# A minibinder against a LAGLIDADG homing endonuclease

The target was a LAGLIDADG homing endonuclease from Flavobacteriaceae.

Target sequence: MGIKNQRPHLSSLETGWNKFWKDFWSGTKPTIEASWCKTGRINQGLKTKITISINSIISHHRTKFKIGKTGDAYIRGDKKDYRNDYHFMYLLYKSKSSSYVSELEEHYIEKYMKSHPKANQNKRVRAPGKKMYSYDGYYYLYIVCTDE

Starting binder: MTNIERAERPAEIFARSGDFAASDLLRQAAEIGRRLLASGDLSKEAVDRAFAEIGRKLAEYKRSQ

Structure prediction before any mutation:
Amino acid sequence: MGIKNQRPHLSSLETGWNKFWKDFWSGTKPTIEASWCKTGRINQGLKTKITISINSIISHHRTKFKIGKTGDAYIRGDKKDYRNDYHFMYLLYKSKSSSYVSELEEHYIEKYMKSHPKANQNKRVRAPGKKMYSYDGYYYLYIVCTDE
Amino acid sequence: MTNIERAERPAEIFARSGDFAASDLLRQAAEIGRRLLASGDLSKEAVDRAFAEIGRKLAEYKRSQ
Repeated sequence: MGIKNQRPHLSSLETGWNKFWKDFWSGTKPTIEASWCKTGRINQGLKTKITISINSIISHHRTKFKIGKTGDAYIRGDKKDYRNDYHFMYLLYKSKSSSYVSELEEHYIEKYMKSHPKANQNKRVRAPGKKMYSYDGYYYLYIVCTDE
Repeated sequence: MTNIERAERPAEIFARSGDFAASDLLRQAAEIGRRLLASGDLSKEAVDRAFAEIGRKLAEYKRSQ
């Protein structure tokens, strides 16, 4: 007991952190960050701004992201496929036109499936044609990320 | 990359989002981890004590949510 114990117990250290992260993220829906949200007509200037936002976001988060659209970000983030799996949802663009949001979604899914095939979790460029219900009259383009 | 560095980045994001409880928890966990590393004692007993403290803070945070 009086002998110095300098040998690290690395398995306990690793296990402790892994359990902390698992428990911390458990039951948590993604935190919604709206300060990056753009609006307006779709043109090259808007696309450049959204691209800069996405690149900044994915450079800050190390592992996985998915691009999507929703009429209600609070409901979408709370769904089973995002709850516990994604930690942040950044709103990138809003419009009263669901077709504008869908156009940008398709564009960015295609772009990032090609450029980041491992980190991007989208499985196809175009989602099945489902009506979106809008809670506040707006439709949103978003990116959800893990921060592992 | 260390788990301490892993905690500090999302702590900044949570603070910027106004979730100060999550930010404070992550910073406290990082500080406990730093103190453990600085102590020079990474025995199983010392590691277990540190994570018991982190676990209590996490439980407190979860109850407040």

Every structure and outcome here was predicted, and none was measured.

## The target's helical face

The first mutant combined L42Q and V47T, and predicted affinity was essentially unchanged. In the binder's loop, L42 had rested on target P8 and made a backbone hydrogen bond with target H9; glutamine only grazed target L13. On helix 3, valine had met target S12 and L13, while the more polar threonine kept only S12. These contacts appeared dispensable, and the starting design remained the incumbent.

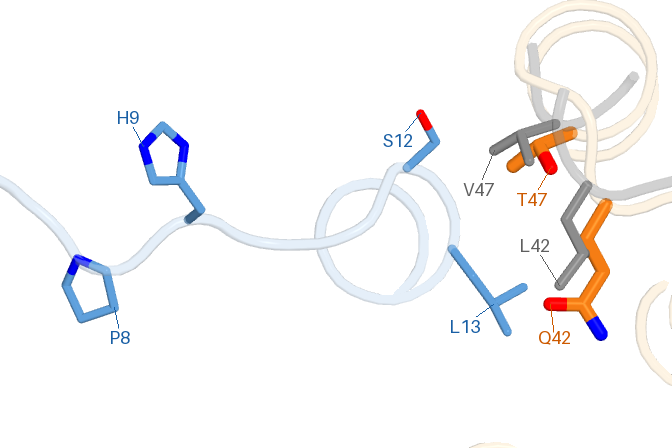
Binder edits V47T and L42Q near target P8, H9, S12 and L13, with old side chains gray, new ones orange and target residues blue. The close-ups each come from a single predicted structure, whose polar contacts are dashed; some don't hold up in repeat predictions, and the text doesn't count them.

With I4L, F14L and A29R, the binder came out behind in the prediction and could not be placed reliably. I4 had only brushed target W17, but F14 had lain against target F24, W25, T31 and F88, and A29 against W17 and F20. Either removing a ring or crowding arginine among aromatics could have been responsible.

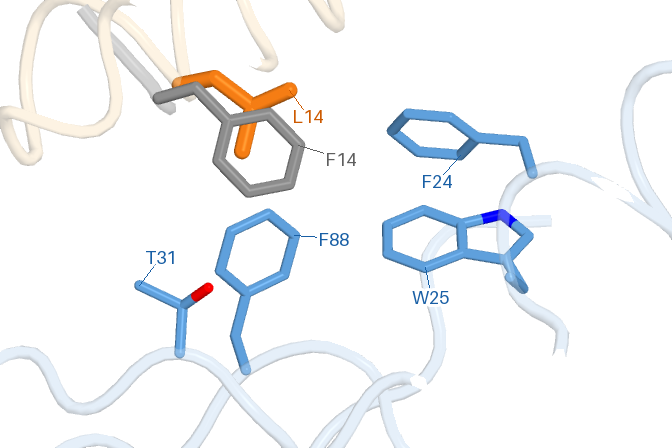
F14L laid onto the incumbent's pose, with target F24, W25, T31 and F88.

D48E, L58E and Y61E together were predicted to weaken binding greatly, leaving the binder's placement uncertain. D48 had been marginal, whereas L58 had covered target F20, D23 and F24, and Y61 had also met F24. Carboxylates would be costly to bury there, although no edit was tested alone.

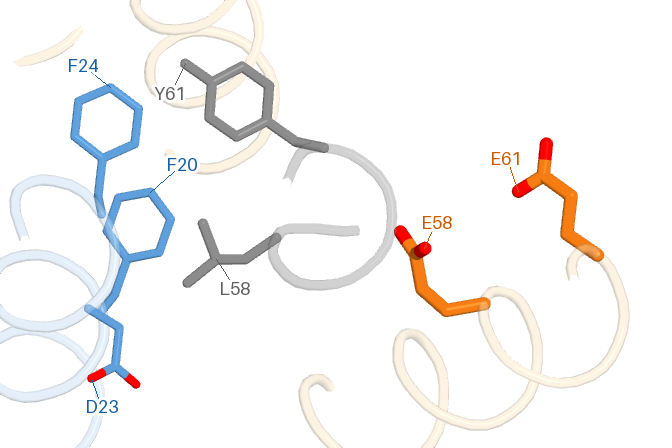
L58E and Y61E laid onto the incumbent's pose, with target F20, D23 and F24.

L26Y alone was predicted to bind far worse, and no dependable complex emerged. The leucine on helix 2 had nestled among target F20, W21 and F24. That space probably could not accept a larger ring ending in a hydroxyl.

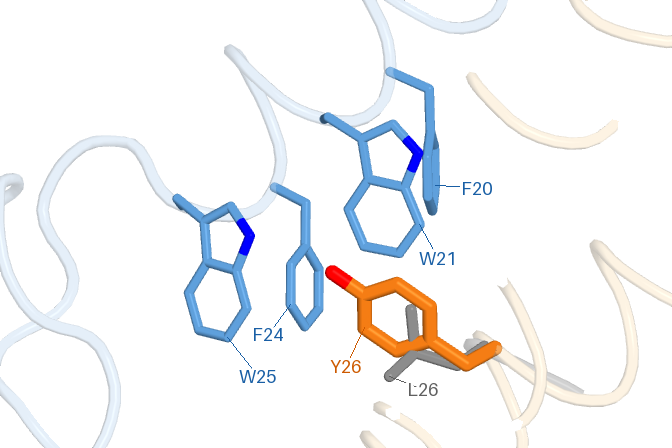
L26Y laid onto the incumbent's pose, with target F20, W21, F24 and W25.

A mutant carrying A7V, I13L and I54F fell far behind in the prediction, without a trustworthy binding geometry. The original residues had touched target W21, F88 and F20, respectively. All the replacements were hydrophobic, which suggested a problem of shape somewhere among them.

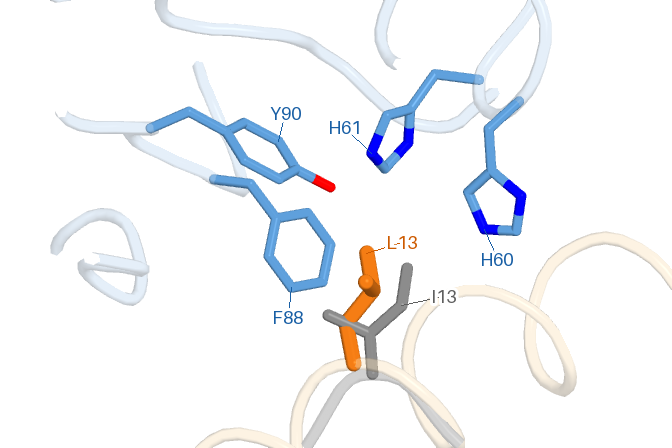
I13L near target H60, H61, F88 and Y90.

## Around target W17 and W21

Pairing A7M with V47I improved the modelled interface, and this mutant became the incumbent. Alanine had reached only target W21, but the long, flexible methionine also met W17 and F20. Isoleucine added target H9 to valine's contacts. Binder R16 gained a salt bridge with target E33, while binder N3 lost its hydrogen bond to W21. Fuller nonpolar coverage plausibly helped, through either edit or both.

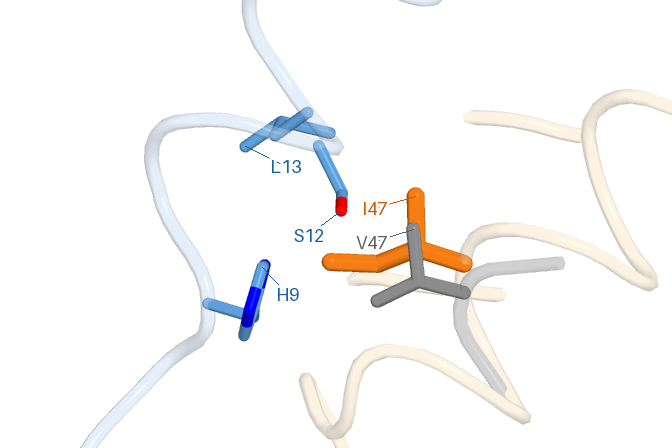
V47I beside target H9, S12 and L13.

N3Q with G33D made no appreciable difference to predicted binding. Glutamine kept the contact with target W17 and restored the hydrogen bond to W21, while aspartate leaned on W17, which glycine had scarcely reached. The added contacts brought no evident benefit, and the incumbent stayed.

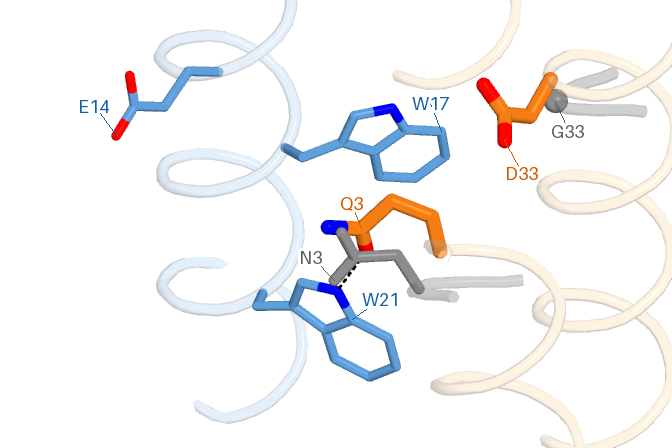
N3Q and G33D near target E14, W17 and W21.

## Helix 1 and target D147

After R9H and D41I, predicted affinity was much lower and the binder's position was unresolved. In the incumbent, R9 had only skimmed target W36, H60 and H61, and D41 had made no persistent contact. The contacts did not explain the loss.

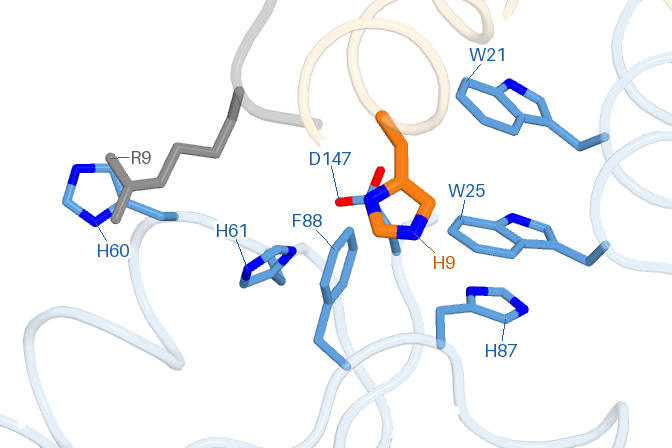
R9H laid onto the incumbent's pose, near target H60, H61, F88 and D147.

P10N was predicted to strengthen binding and entered the incumbent. Asparagine preserved proline's contact with target F88 and added a hydrogen bond to target D147, while binder N3 regained its bond to W21. The amide seemed well suited to a spot between an aromatic ring and a carboxylate. Removing proline may also have steadied helix 1.

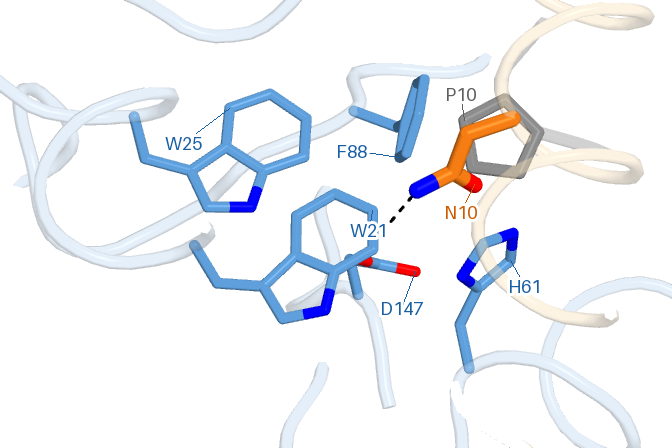
P10N among target W21, W25, H61, F88 and D147.

The R6W mutant was predicted to bind worse. Arginine had lain along target W21, formed salt bridges with target D147 and E148, and donated a hydrogen bond to the D147 backbone. Tryptophan retained only a glancing contact with W21, so this acidic end of the target apparently favored a positive charge.

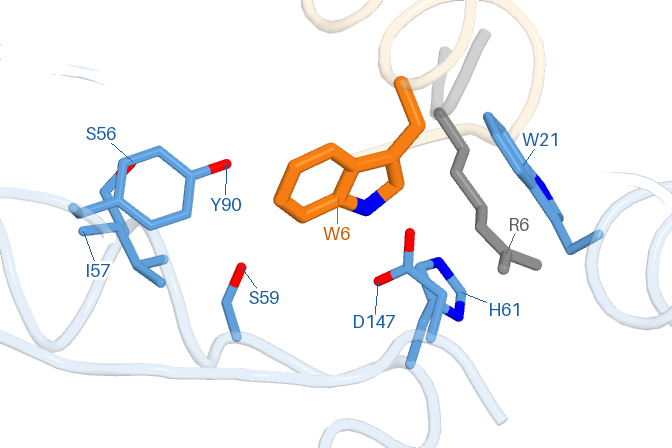
R6W near target W21, H61, Y90 and D147.

## Helices 2 and 3 against the target helices

L26E made the modelled interface deteriorate severely, with no credible arrangement of the complex. It put a charge where leucine had met target F20, W21 and F24. Together with the tyrosine result, this suggested that the position needed both modest size and nonpolar character.

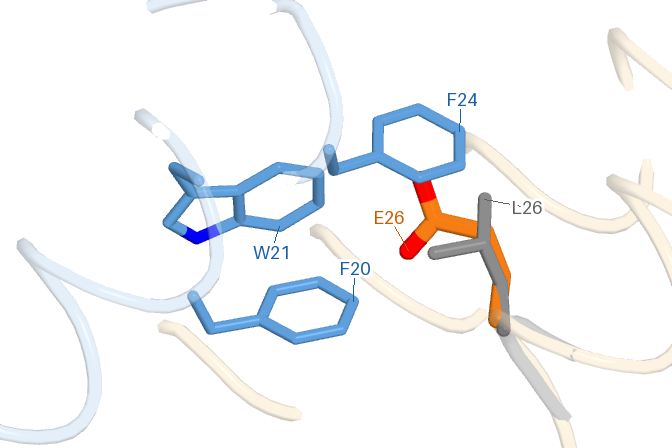
L26E laid onto the incumbent's pose, with target F20, W21 and F24.

K44F left predicted affinity about level and was not retained. Lysine and phenylalanine both rested against target H9, so this edge of the site seemed indifferent to the exchange of a charge for a ring.

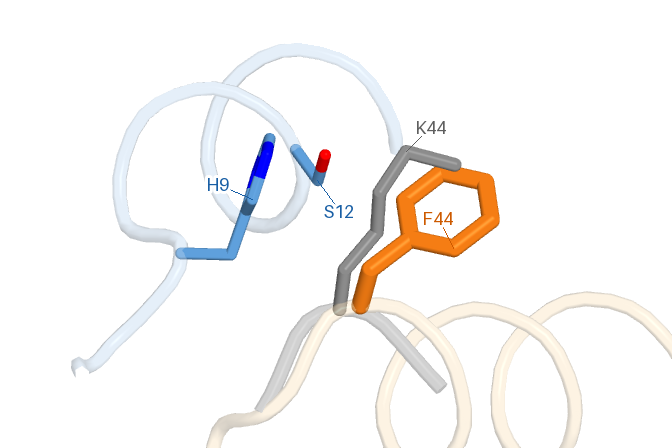
K44F beside target H9 and S12.

The combination of F51L and K62E came out far behind in the prediction, and its docking was doubtful. F51 had spread over target L13, G16 and W17, where glycine leaves room for a ring. K62 had hydrogen-bonded to the backbone of target D23, F24 and S26. Leucine would cover less surface and glutamate could not donate those bonds, so either might have mattered.

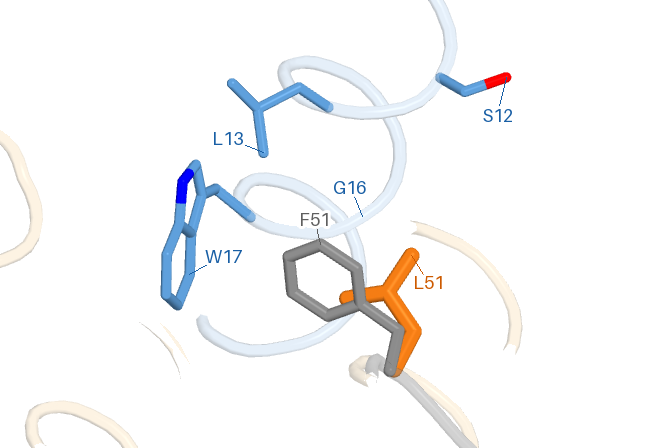
F51L laid onto the incumbent's pose, with target S12, L13, G16 and W17.

N3Q and G33D returned alongside Q28E; predicted affinity was higher, and all three joined the incumbent. Q3 kept asparagine's contacts with target W17 and W21, D33 again met W17, and position 28 had no lasting contact before or after. The earlier pair had been neutral, but the background now contained N10, so Q28E could not be credited alone. The contacts left the gain unexplained.

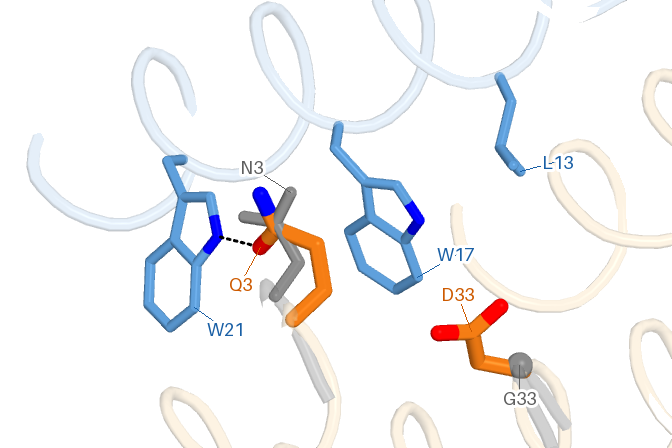
N3Q and G33D near target L13, W17 and W21.

## The target's strands and neighboring residues

N10M was predicted to weaken binding sharply. Methionine touched target W25, F88 and D147 but could not reproduce asparagine's hydrogen bond to D147, and binder R9 lost its bond to that residue's backbone. Polar pairing evidently counted for more here than extra nonpolar contact.

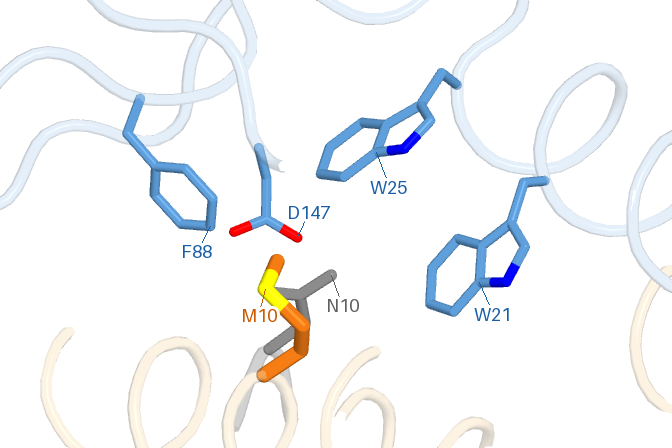
N10M among target W21, W25, F88 and D147.

When Q3H and L42Y accompanied N10M, the mutant was again predicted to bind far worse. M10 behaved as before, H3 lacked the hydrogen bond to target W21, and Y42 gave up the loop's hold on target P8 and H9. Since N10M had done comparable harm alone, little could be inferred about its companions.

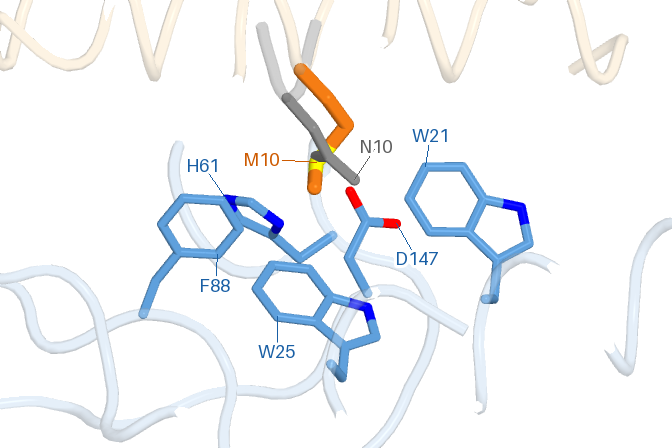
N10M near target W21, W25, H61, F88 and D147.

R9Y, R16K and L42Y came out ahead in the prediction, giving a new incumbent. R9 had formed a salt bridge with target D147 and backbone bonds to H60 and D147; tyrosine instead lay against target H60 and R62. Binder N10 gained a hydrogen bond to R62, and binder R6 bonded to the D147 backbone but lost its salt bridge with E148. K16 and Y42 hardly reached the target. The rearrangement around Y9 was a plausible cause, though it was never isolated.

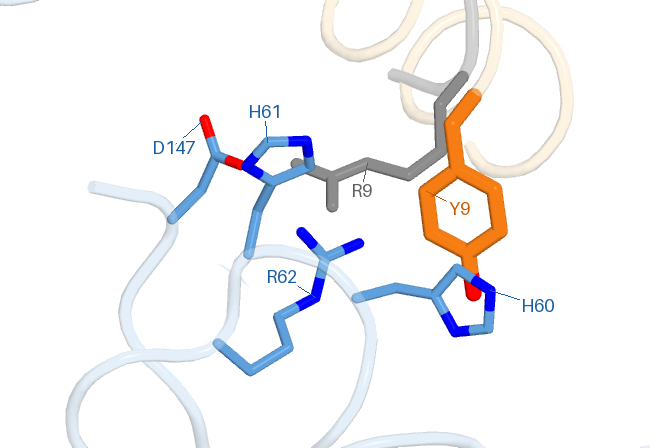
R9Y beside target H60, H61, R62 and D147.

With F14Q, the modelled interface deteriorated badly. Glutamine made a hydrogen bond to target T31 but abandoned target F24, W25 and F88. That bond apparently could not repay the loss of a ring seated in an aromatic cluster.

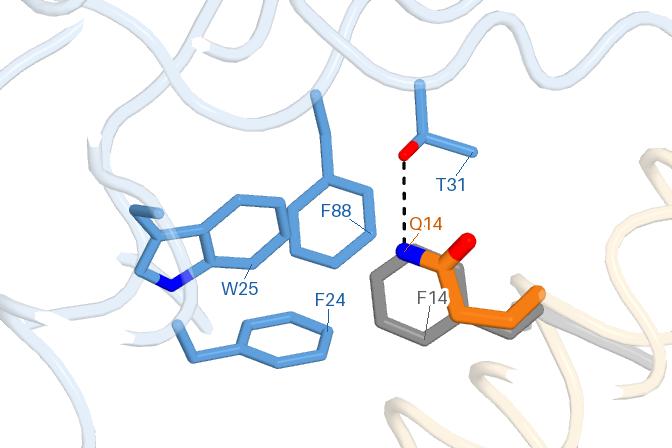
F14Q among target F24, W25, T31 and F88.

L25K, D41V and F51I gave a much lower predicted affinity and no well-defined complex. L25 had covered target F24, F51 had spanned target L13, G16 and W17, and D41 had lacked a stable partner. Charge against F24 or loss of the ring were reasonable suspects, but the edits could not be separated.

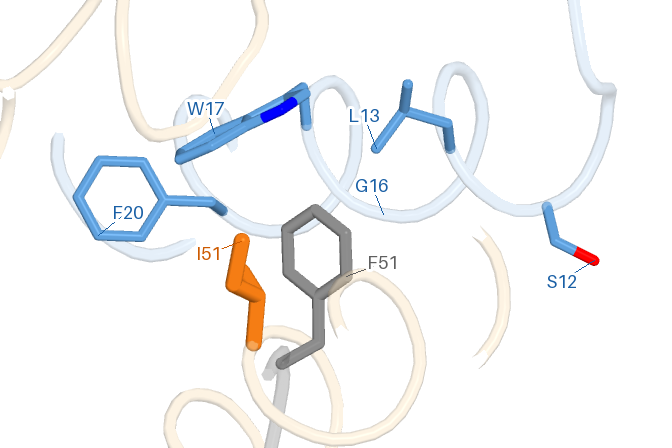
F51I laid onto the incumbent's pose, with target S12, L13, G16, W17 and F20.

## The whole interface

The best design was the incumbent established by R9Y, R16K and L42Y, which also carried N3Q, A7M, P10N, Q28E, G33D and V47I. It was predicted to bind far better than the starting design, with a confidently modelled interface.

Final binder: MTQIERMEYNAEIFAKSGDFAASDLLREAAEIDRRLLASGDYSKEAIDRAFAEIGRKLAEYKRSQ

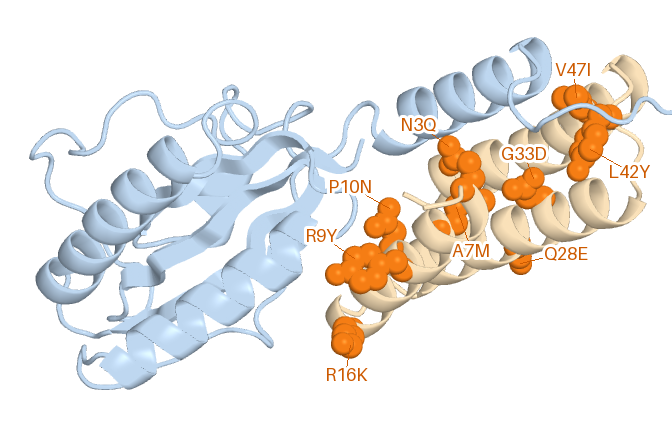
The final complex, with the target pale blue, the binder pale orange and side chains that differ from the start as orange spheres.

The predictions favored close nonpolar coverage of target W17, F20, W21, F24, W25 and F88. The clearest preferences were phenylalanine at binder position 14 and leucine at 26. M7 and I47 were favored as a pair. Binder I13, L25, F51, I54, L58 and Y61 extended the hydrophobic surface, and K62 bonded to the target backbone, but these were changed only in combinations.

Around target D147, the predictions favored polar partners: arginine at binder position 6 and asparagine at 10, with Y9 accommodated against target H60 and R62. Binder positions 42 and 44 appeared tolerant. The changes to avoid were extra bulk or charge at 26, glutamine in place of the ring at 14, and hydrophobic replacements that gave up the polar bonds at 6 and 10.